# Binder substitutions against a DUF3231 family protein

Target, a DUF3231 family protein from Sporolactobacillus: MPNVMEIAGSAIQRLGSFVDTQKLPITIGEAMSCWTYSAYLDGVIVHEQIALNTTKDRELLQLFKDAVQVARSHKKEVNEFMKQEGIVMPEGTQDKPVSDPDAIPNGVKFSDKELINTLQINLVAAMNECALFASESVRTDIGLMFFKFQVDKMLLGQQSKKLAQKKGWFQMPPAYNSPGLD

Starting minibinder: SASFLATPEGRRKFSRLNSEINRYFFGGDGDLEDVLDAAEDFLDQAAENDNVDEDAVEELEEYIEDVLS

In silico complex, binder last:
Amino acid sequence: MPNVMEIAGSAIQRLGSFVDTQKLPITIGEAMSCWTYSAYLDGVIVHEQIALNTTKDRELLQLFKDAVQVARSHKKEVNEFMKQEGIVMPEGTQDKPVSDPDAIPNGVKFSDKELINTLQINLVAAMNECALFASESVRTDIGLMFFKFQVDKMLLGQQSKKLAQKKGWFQMPPAYNSPGLD
Amino acid sequence: SASFLATPEGRRKFSRLNSEINRYFFGGDGDLEDVLDAAEDFLDQAAENDNVDEDAVEELEEYIEDVLS
């Protein structure tokens, strides 16, 4: 599997160059989609930084480093777009300082299983939001930007699912085969 | 100008994509290949919209195929 961070950074830059042609005026819905996603990423980055301060598992640390880098790349791109369009950006959040994972009281310390489970929930939420925002777009540059963001989140989601399976950090639900639509 | 998924087919492909994402990550019976097929169907539907740059959609589809192959 290619490195998600290398591919995401390089591909996002190239796609941005190719879709930057004829532009309609931005709609209120499109501006709100950009604002909402930027604000959503702020919350995601905070959680991912808490995870970096909590887990001591090297592979989970790397997964969360990759997740932070993808989220920051998306935030940079959407915020630069909003600035170019004259859209007021949401108030950002402060980075969490690097902290000692051994200093976390037991009642508030997340386990590795809890951290990766929340990451997967957030990644699926981002994938669904990006699909919705792309589907509602009239401008092709905005729609394709959100679809590109969705692909990046799908790659992270795949990596997080593979790691969770490798570590035994989630219980597979019993298989349920939907009745065929035959 | 309406959104590029305003058609019944576009909404069906959007709904399928959401379903496949949830099946893959939470349903236990999902398959990454089905997620990718749904994502490409979604992009192909967007390319049928007159407001969407078909060349840009094709390049994004090639990006997906390259990074996931």

All structures and all effects of sequence changes described here are computed predictions, not measurements.

## The loop between helices 2 and 3

Q: Binder Asn51 only grazes target Val138 and Thr140. Is N51D tolerated without loss of predicted affinity?

A: No, predicted affinity falls below that of the starting design, which remains the parent. The mutant cannot be placed reliably on the target, so contacts do not explain the loss.

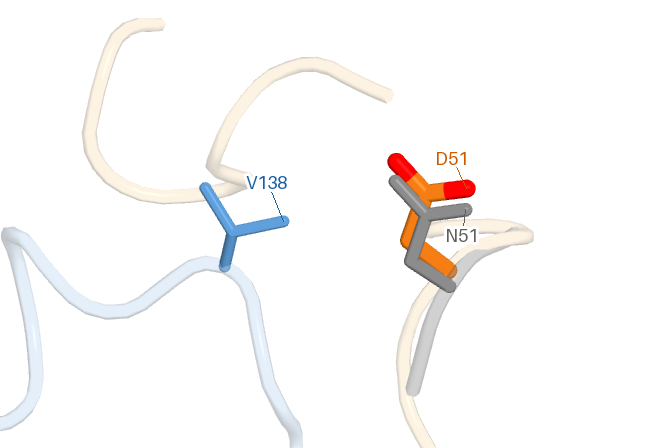
N51D overlaid on the parent's pose near target Val138, with the old side chain gray, the new one orange and the target blue. Dashes in these pictures mark polar contacts in a single prediction; the discussion ignores those that don't recur across predictions.

Q: Binder Asp53 lightly brushes target Thr140. Does D53Y do anything to modelled binding?

A: Yes, it weakens modelled binding, and Asp53 stays. No dependable pose emerges. Aspartate often supports turns, so a bulky ring may suit this loop less well.

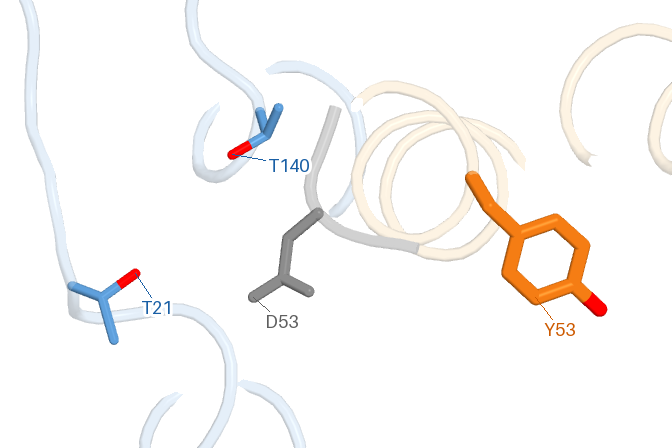
D53Y overlaid on the parent's pose, with target Thr21 and Thr140.

## Helix 1 and the loops

Q: Binder Tyr24, in helix 1, rests against target Lys161 and hydrogen-bonds to it through its own backbone. Assume Y24M is introduced. Is binding predicted to drop?

A: Yes, it is predicted to drop, and the parent is kept. The mutant's placement is uncertain. Methionine could still make the backbone bond, which suggests that the ring itself is useful, perhaps as a flat surface for the lysine's carbon chain.

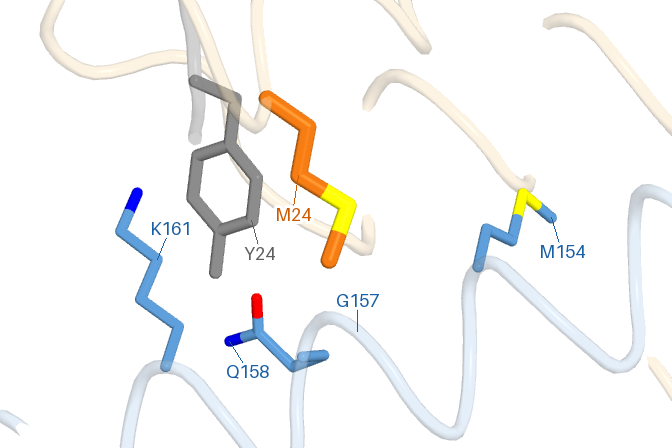
Y24M beside target Met154, Gly157, Gln158 and Lys161.

Q: Binder Leu5, in the N-terminal loop, sits against target Ser135. Is there any predicted binding benefit from L5R?

A: None. It is a predicted liability and is dropped. There is no reliable pose to inspect, but a charge may be costly where a nonpolar side chain lay against the target.

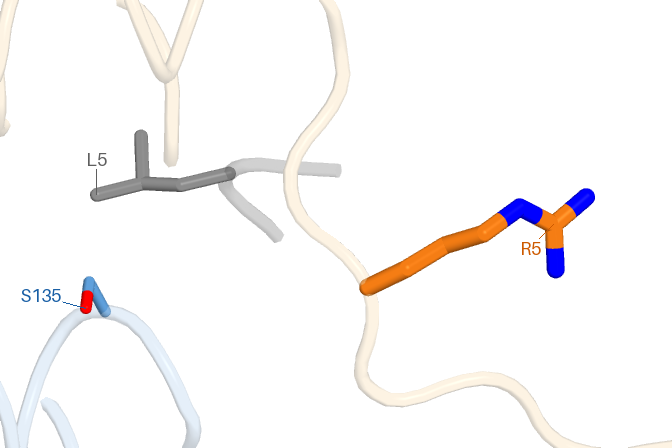
L5R overlaid on the parent's pose near target Ser135.

Q: Binder Phe25, in helix 1, contacts target Val124, Met127 and Gly157. Is F25Q tolerated without loss of computed affinity?

A: No, computed affinity declines, so Phe25 stays. The complex is not confidently modelled. A flexible, polar amide is probably a poor replacement for a ring on this greasy patch.

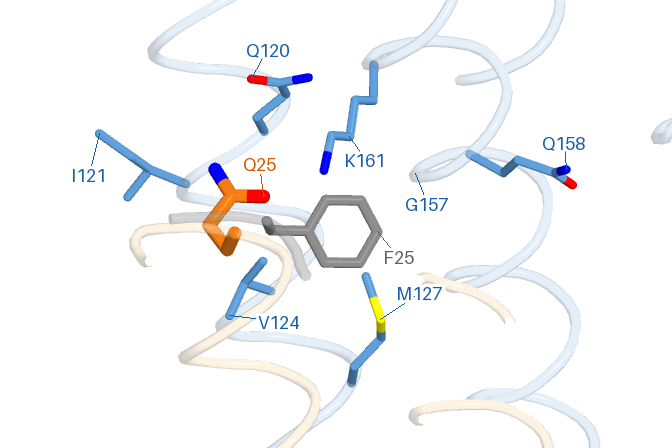
F25Q overlaid on the parent's pose, with target residues including Val124, Met127 and Gly157.

Q: Binder Leu5 touches target Ser135, binder Phe25 meets target Val124, Met127 and Gly157, and binder Asn51 skims target Val138 and Thr140. Does L5F/F25Y/N51D change predicted binding at all?

A: Yes, it greatly strengthens predicted binding, and this mutant becomes the parent. The binder shifts on the target. Its Phe5 lies against target Ala134, while its Tyr25 contacts target Met127, Met154, Gly157 and Lys161 and hydrogen-bonds to the Met154 backbone. Binder Asp51 only brushes target Phe18 and Thr140.

Elsewhere, binder Ser3 and target Val138 form a backbone hydrogen bond, and binder Phe14 reaches target Ala134 and Phe147, although binder Leu32, Val52 and Tyr63 lose contacts. Tyrosine plausibly helps by keeping the ring that glutamine lacked while adding a hydroxyl. No substitution can be credited alone, however, and N51D by itself was unfavorable.

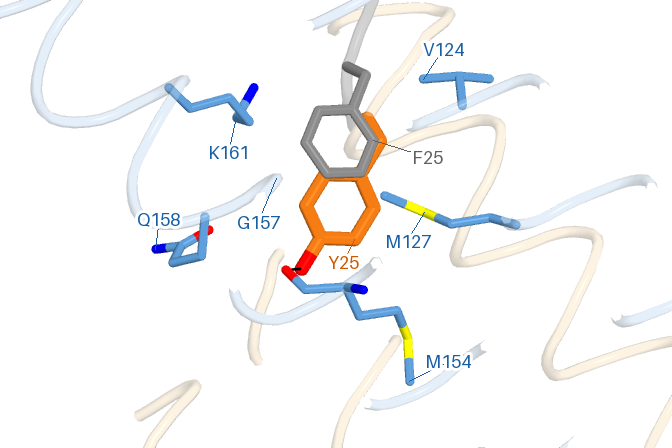
F25Y among target Val124, Met127, Met154, Gly157, Gln158 and Lys161.

Q: Binder Phe4 leans on target Thr140 and Leu144, and binder Val52 grazes target Phe18 and Thr140. Suppose these loops receive F4W/V52M. Is binding predicted to drop?

A: Yes, it is predicted to drop sharply, and the parent stands. No trustworthy pose results. Both side chains grow, so crowding is plausible, but either could be responsible.

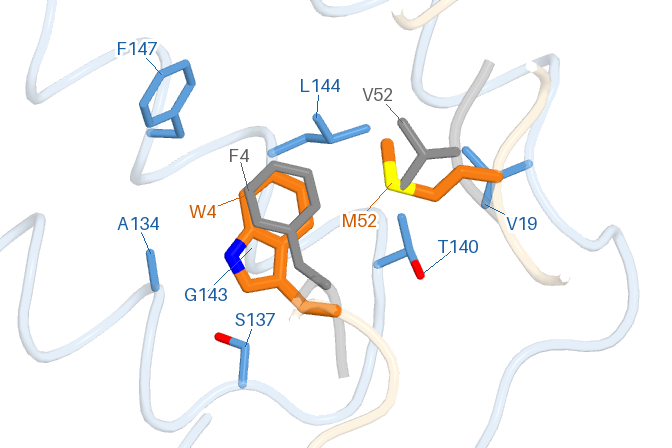
F4W/V52M with target residues including Val19, Thr140, Leu144 and Phe147.

Q: In helix 1, binder Phe14 contacts target Ala131, Ala134 and Phe147, and binder Ile21 contacts target Met127 and Met154. Is any binding benefit expected from F14M/I21F?

A: None. The pair is a predicted liability and is not kept. Binder Met14 loses target Ala134, while binder Phe21 keeps the isoleucine's partners. Despite some new contacts nearby, binder Tyr24 lets go of target Gln158, and binder Tyr25 of target Met127. Methionine may cover less surface, or the added ring may displace its neighbors.

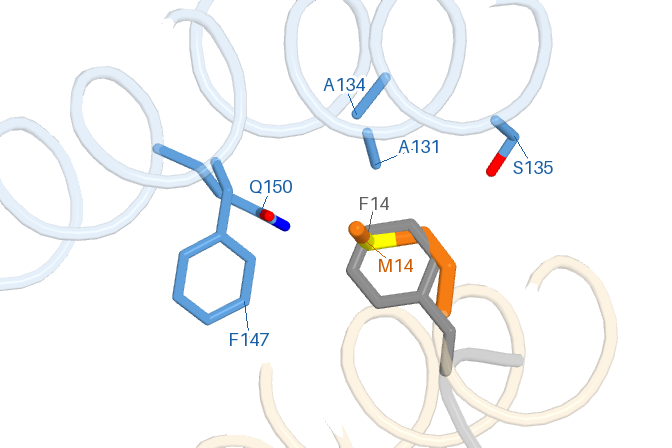
F14M beside target Ala131, Ala134, Ser135, Phe147 and Gln150.

Q: Binder Phe4 rests on target Thr140 and Leu144, and binder Asn18, in helix 1, hydrogen-bonds to target Gln150. Is F4V/N18Q tolerated without loss of predicted affinity?

A: Yes, and predicted affinity even improves, making this the new parent. Binder Val4 scarcely reaches target Thr140, and binder Gln18 keeps the bond to target Gln150. Binder Ser3 trades its earlier contacts with target Val138 for side-chain hydrogen bonds to that residue's backbone and to target Thr140. The smaller valine may let the loop settle, or the longer amide may reach its partner more comfortably; the two effects cannot be separated.

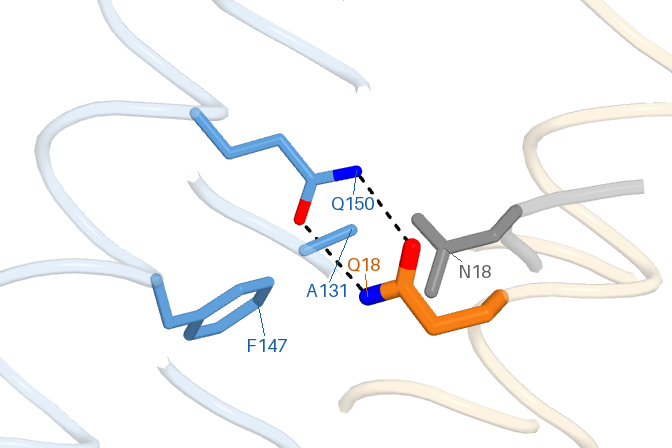
N18Q beside target Ala131, Phe147 and Gln150.

## Across the three helices

Q: Binder Phe42, in helix 2, makes only glancing contact with target Leu144. Does F42I do anything to modelled binding?

A: Yes, it weakens modelled binding severely, so Phe42 stays. Binder Ile42 meets target Phe147, but the pose moves and binder Ser3 loses its bonds to target Val138 and Thr140, bonding to the target Ser137 backbone instead. The phenylalanine may brace the binder's own core and thereby position the interface.

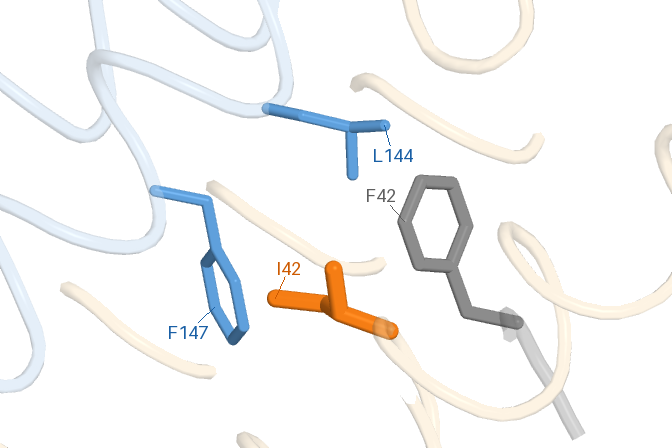
F42I near target Leu144 and Phe147.

Q: Binder Val67, in helix 3, touches target Val151 and Leu155. Assume V67R is introduced. Is binding predicted to drop?

A: No, it is predicted to stay about level, and the parent is retained. Binder Arg67 keeps target Leu155 but loses Val151. Its carbon chain may supply enough packing while the charge points toward solvent.

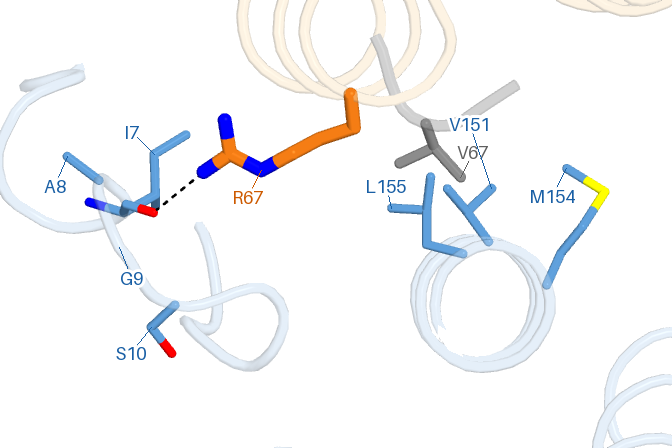
V67R with target residues including Ile7, Ser10, Val151 and Leu155.

Q: Binder Gln18 hydrogen-bonds to target Gln150. Is there any predicted binding benefit from Q18F?

A: None. It is a major predicted liability and is discarded. The mutant has no convincing placement. Asparagine and glutamine both make the hydrogen bond, whereas phenylalanine's side chain cannot, and it may also be too bulky.

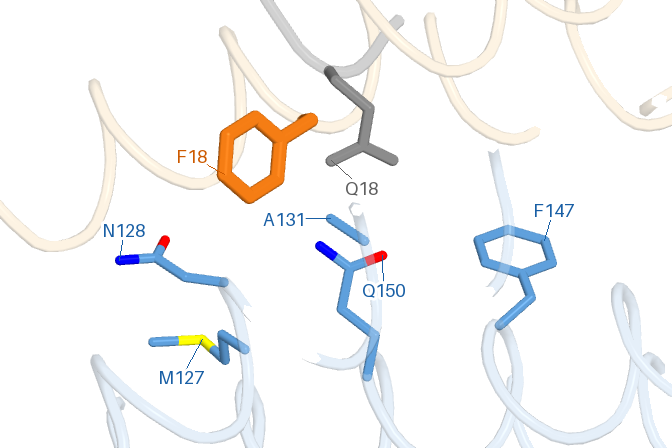
Q18F among target Met127, Asn128, Ala131, Phe147 and Gln150.

Q: Binder Ile21 in helix 1 and Leu68 in helix 3 both press on target Met154. Is I21M/L68N tolerated without loss of computed affinity?

A: No, computed affinity falls, and neither substitution is kept. Binder Met21 spreads over target Phe147, Gln150 and Met154, but binder Asn68 finds no lasting contact, and binder Tyr63 loses its hydrogen bond to target Asp152. A looser helix 3 may outweigh the added packing, though either substitution could cause that.

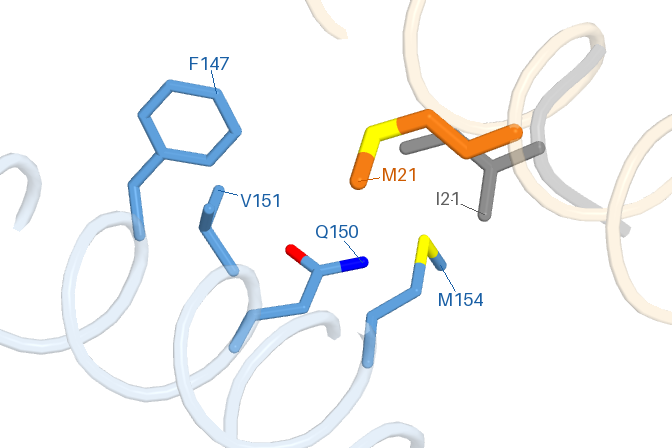
I21M beside target Phe147, Gln150, Val151 and Met154.

Q: Binder Asp66, in helix 3, just reaches target Met1 and Pro2. Does D66P affect predicted binding at all?

A: Yes, it weakens predicted binding, and Asp66 stays. Binder Pro66 makes no consistent target contact. Proline lacks the backbone hydrogen that helices rely on, so it probably distorts the end of this one.

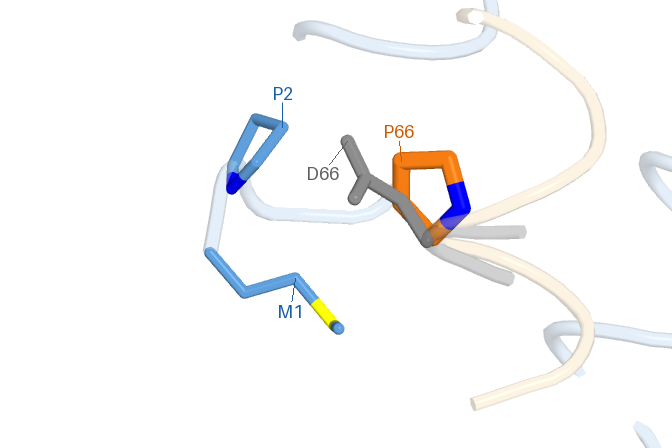
D66P near target Met1 and Pro2.

## The N-terminal loop and helix 3

Q: Binder Ala6, in the N-terminal loop, sits against target Val138. Suppose A6Q is introduced. Is binding predicted to drop?

A: No, it is predicted to rise, and the mutant becomes the parent. Binder Gln6 keeps the contact with target Val138 and adds a hydrogen bond to the backbone of target Ser137. Loops often leave backbone groups exposed, and glutamine appears long enough to reach one without giving up packing.

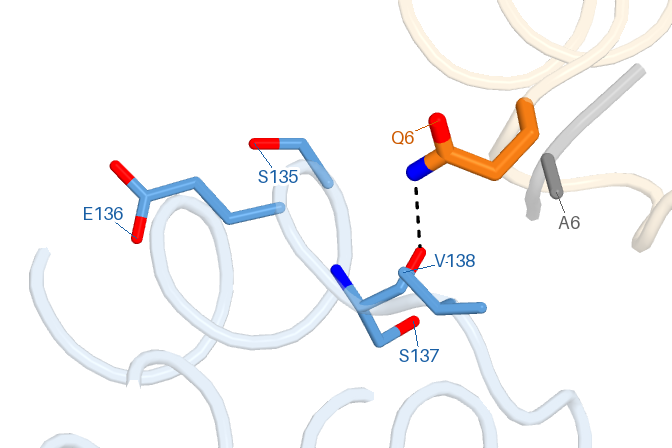
A6Q beside target Ser135, Glu136, Ser137 and Val138.

Q: Binder Ile64, in helix 3, lies against target Phe147 and Val151. Is any binding benefit expected from I64T?

A: Neither benefit nor harm is predicted, and Ile64 is retained. Binder Thr64 only skims those residues, but binder Val67 and Leu68 gain contact with target Val151, which may compensate.

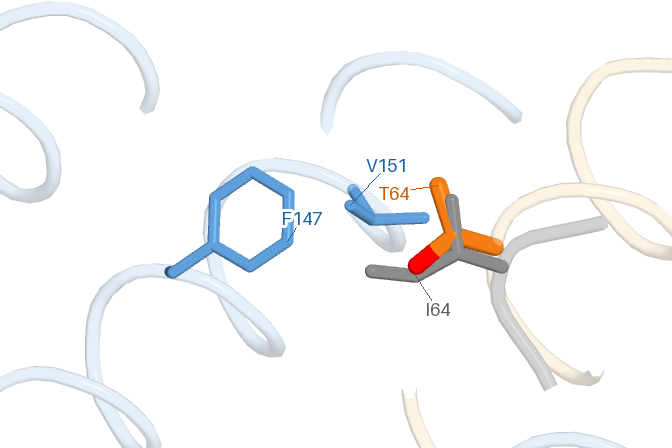
I64T near target Phe147 and Val151.

## What this target wants from a binder

The best design carries F4V/L5F/A6Q/N18Q/F25Y/N51D. Its interface is confidently modelled, and its predicted binding is far better than that of the starting design.

Best design: SASVFQTPEGRRKFSRLQSEINRYYFGGDGDLEDVLDAAEDFLDQAAENDDVDEDAVEELEEYIEDVLS

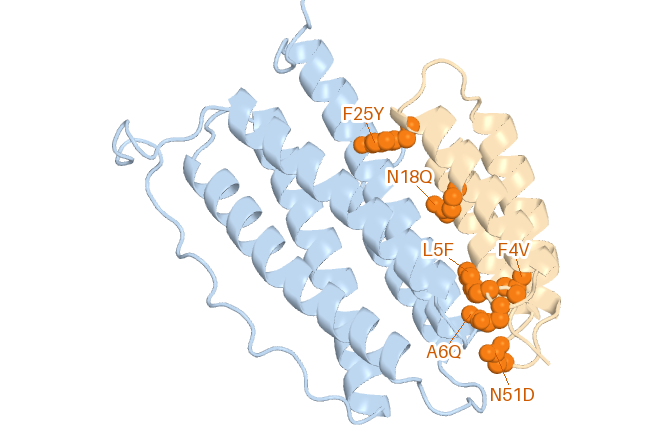
The whole final complex, with the target pale blue, the binder pale orange and side chains that differ from the start as orange spheres.

The predictions favor aromatic residues against the target's largely nonpolar helical surface. Binder Phe5 covers target Ala134, Thr140, Gly143 and Leu144, and binder Tyr25 spans target Met127, Met154, Gly157, Gln158 and Lys161, flanked by binder Tyr24 and Phe26. Binder Phe14, Leu17, Leu43 and Ile64 gather around target Phe147.

They also favor polar side chains with definite partners. Binder Ser3 and Gln6 bond to the backbone of the target loop at Val138 and Ser137, respectively, and an amide at binder position 18 meets target Gln150. Binder Asp51 and Tyr63 add bonds to target Thr140 and Asp152, although the value of those bonds is not isolated.

Binder positions 64 and 67 appear forgiving, accepting threonine and arginine, respectively. The predictions disfavor arginine at binder position 5, tyrosine at 53, phenylalanine at 18, proline at 66 and the tested nonaromatic replacements at 24 and 25. Tryptophan at 4 and changes at 14, 21, 52 and 68 are suspect, but only on the evidence of paired substitutions. Finally, the predictions favor keeping binder Phe42, which seems to matter despite having little direct contact with the target.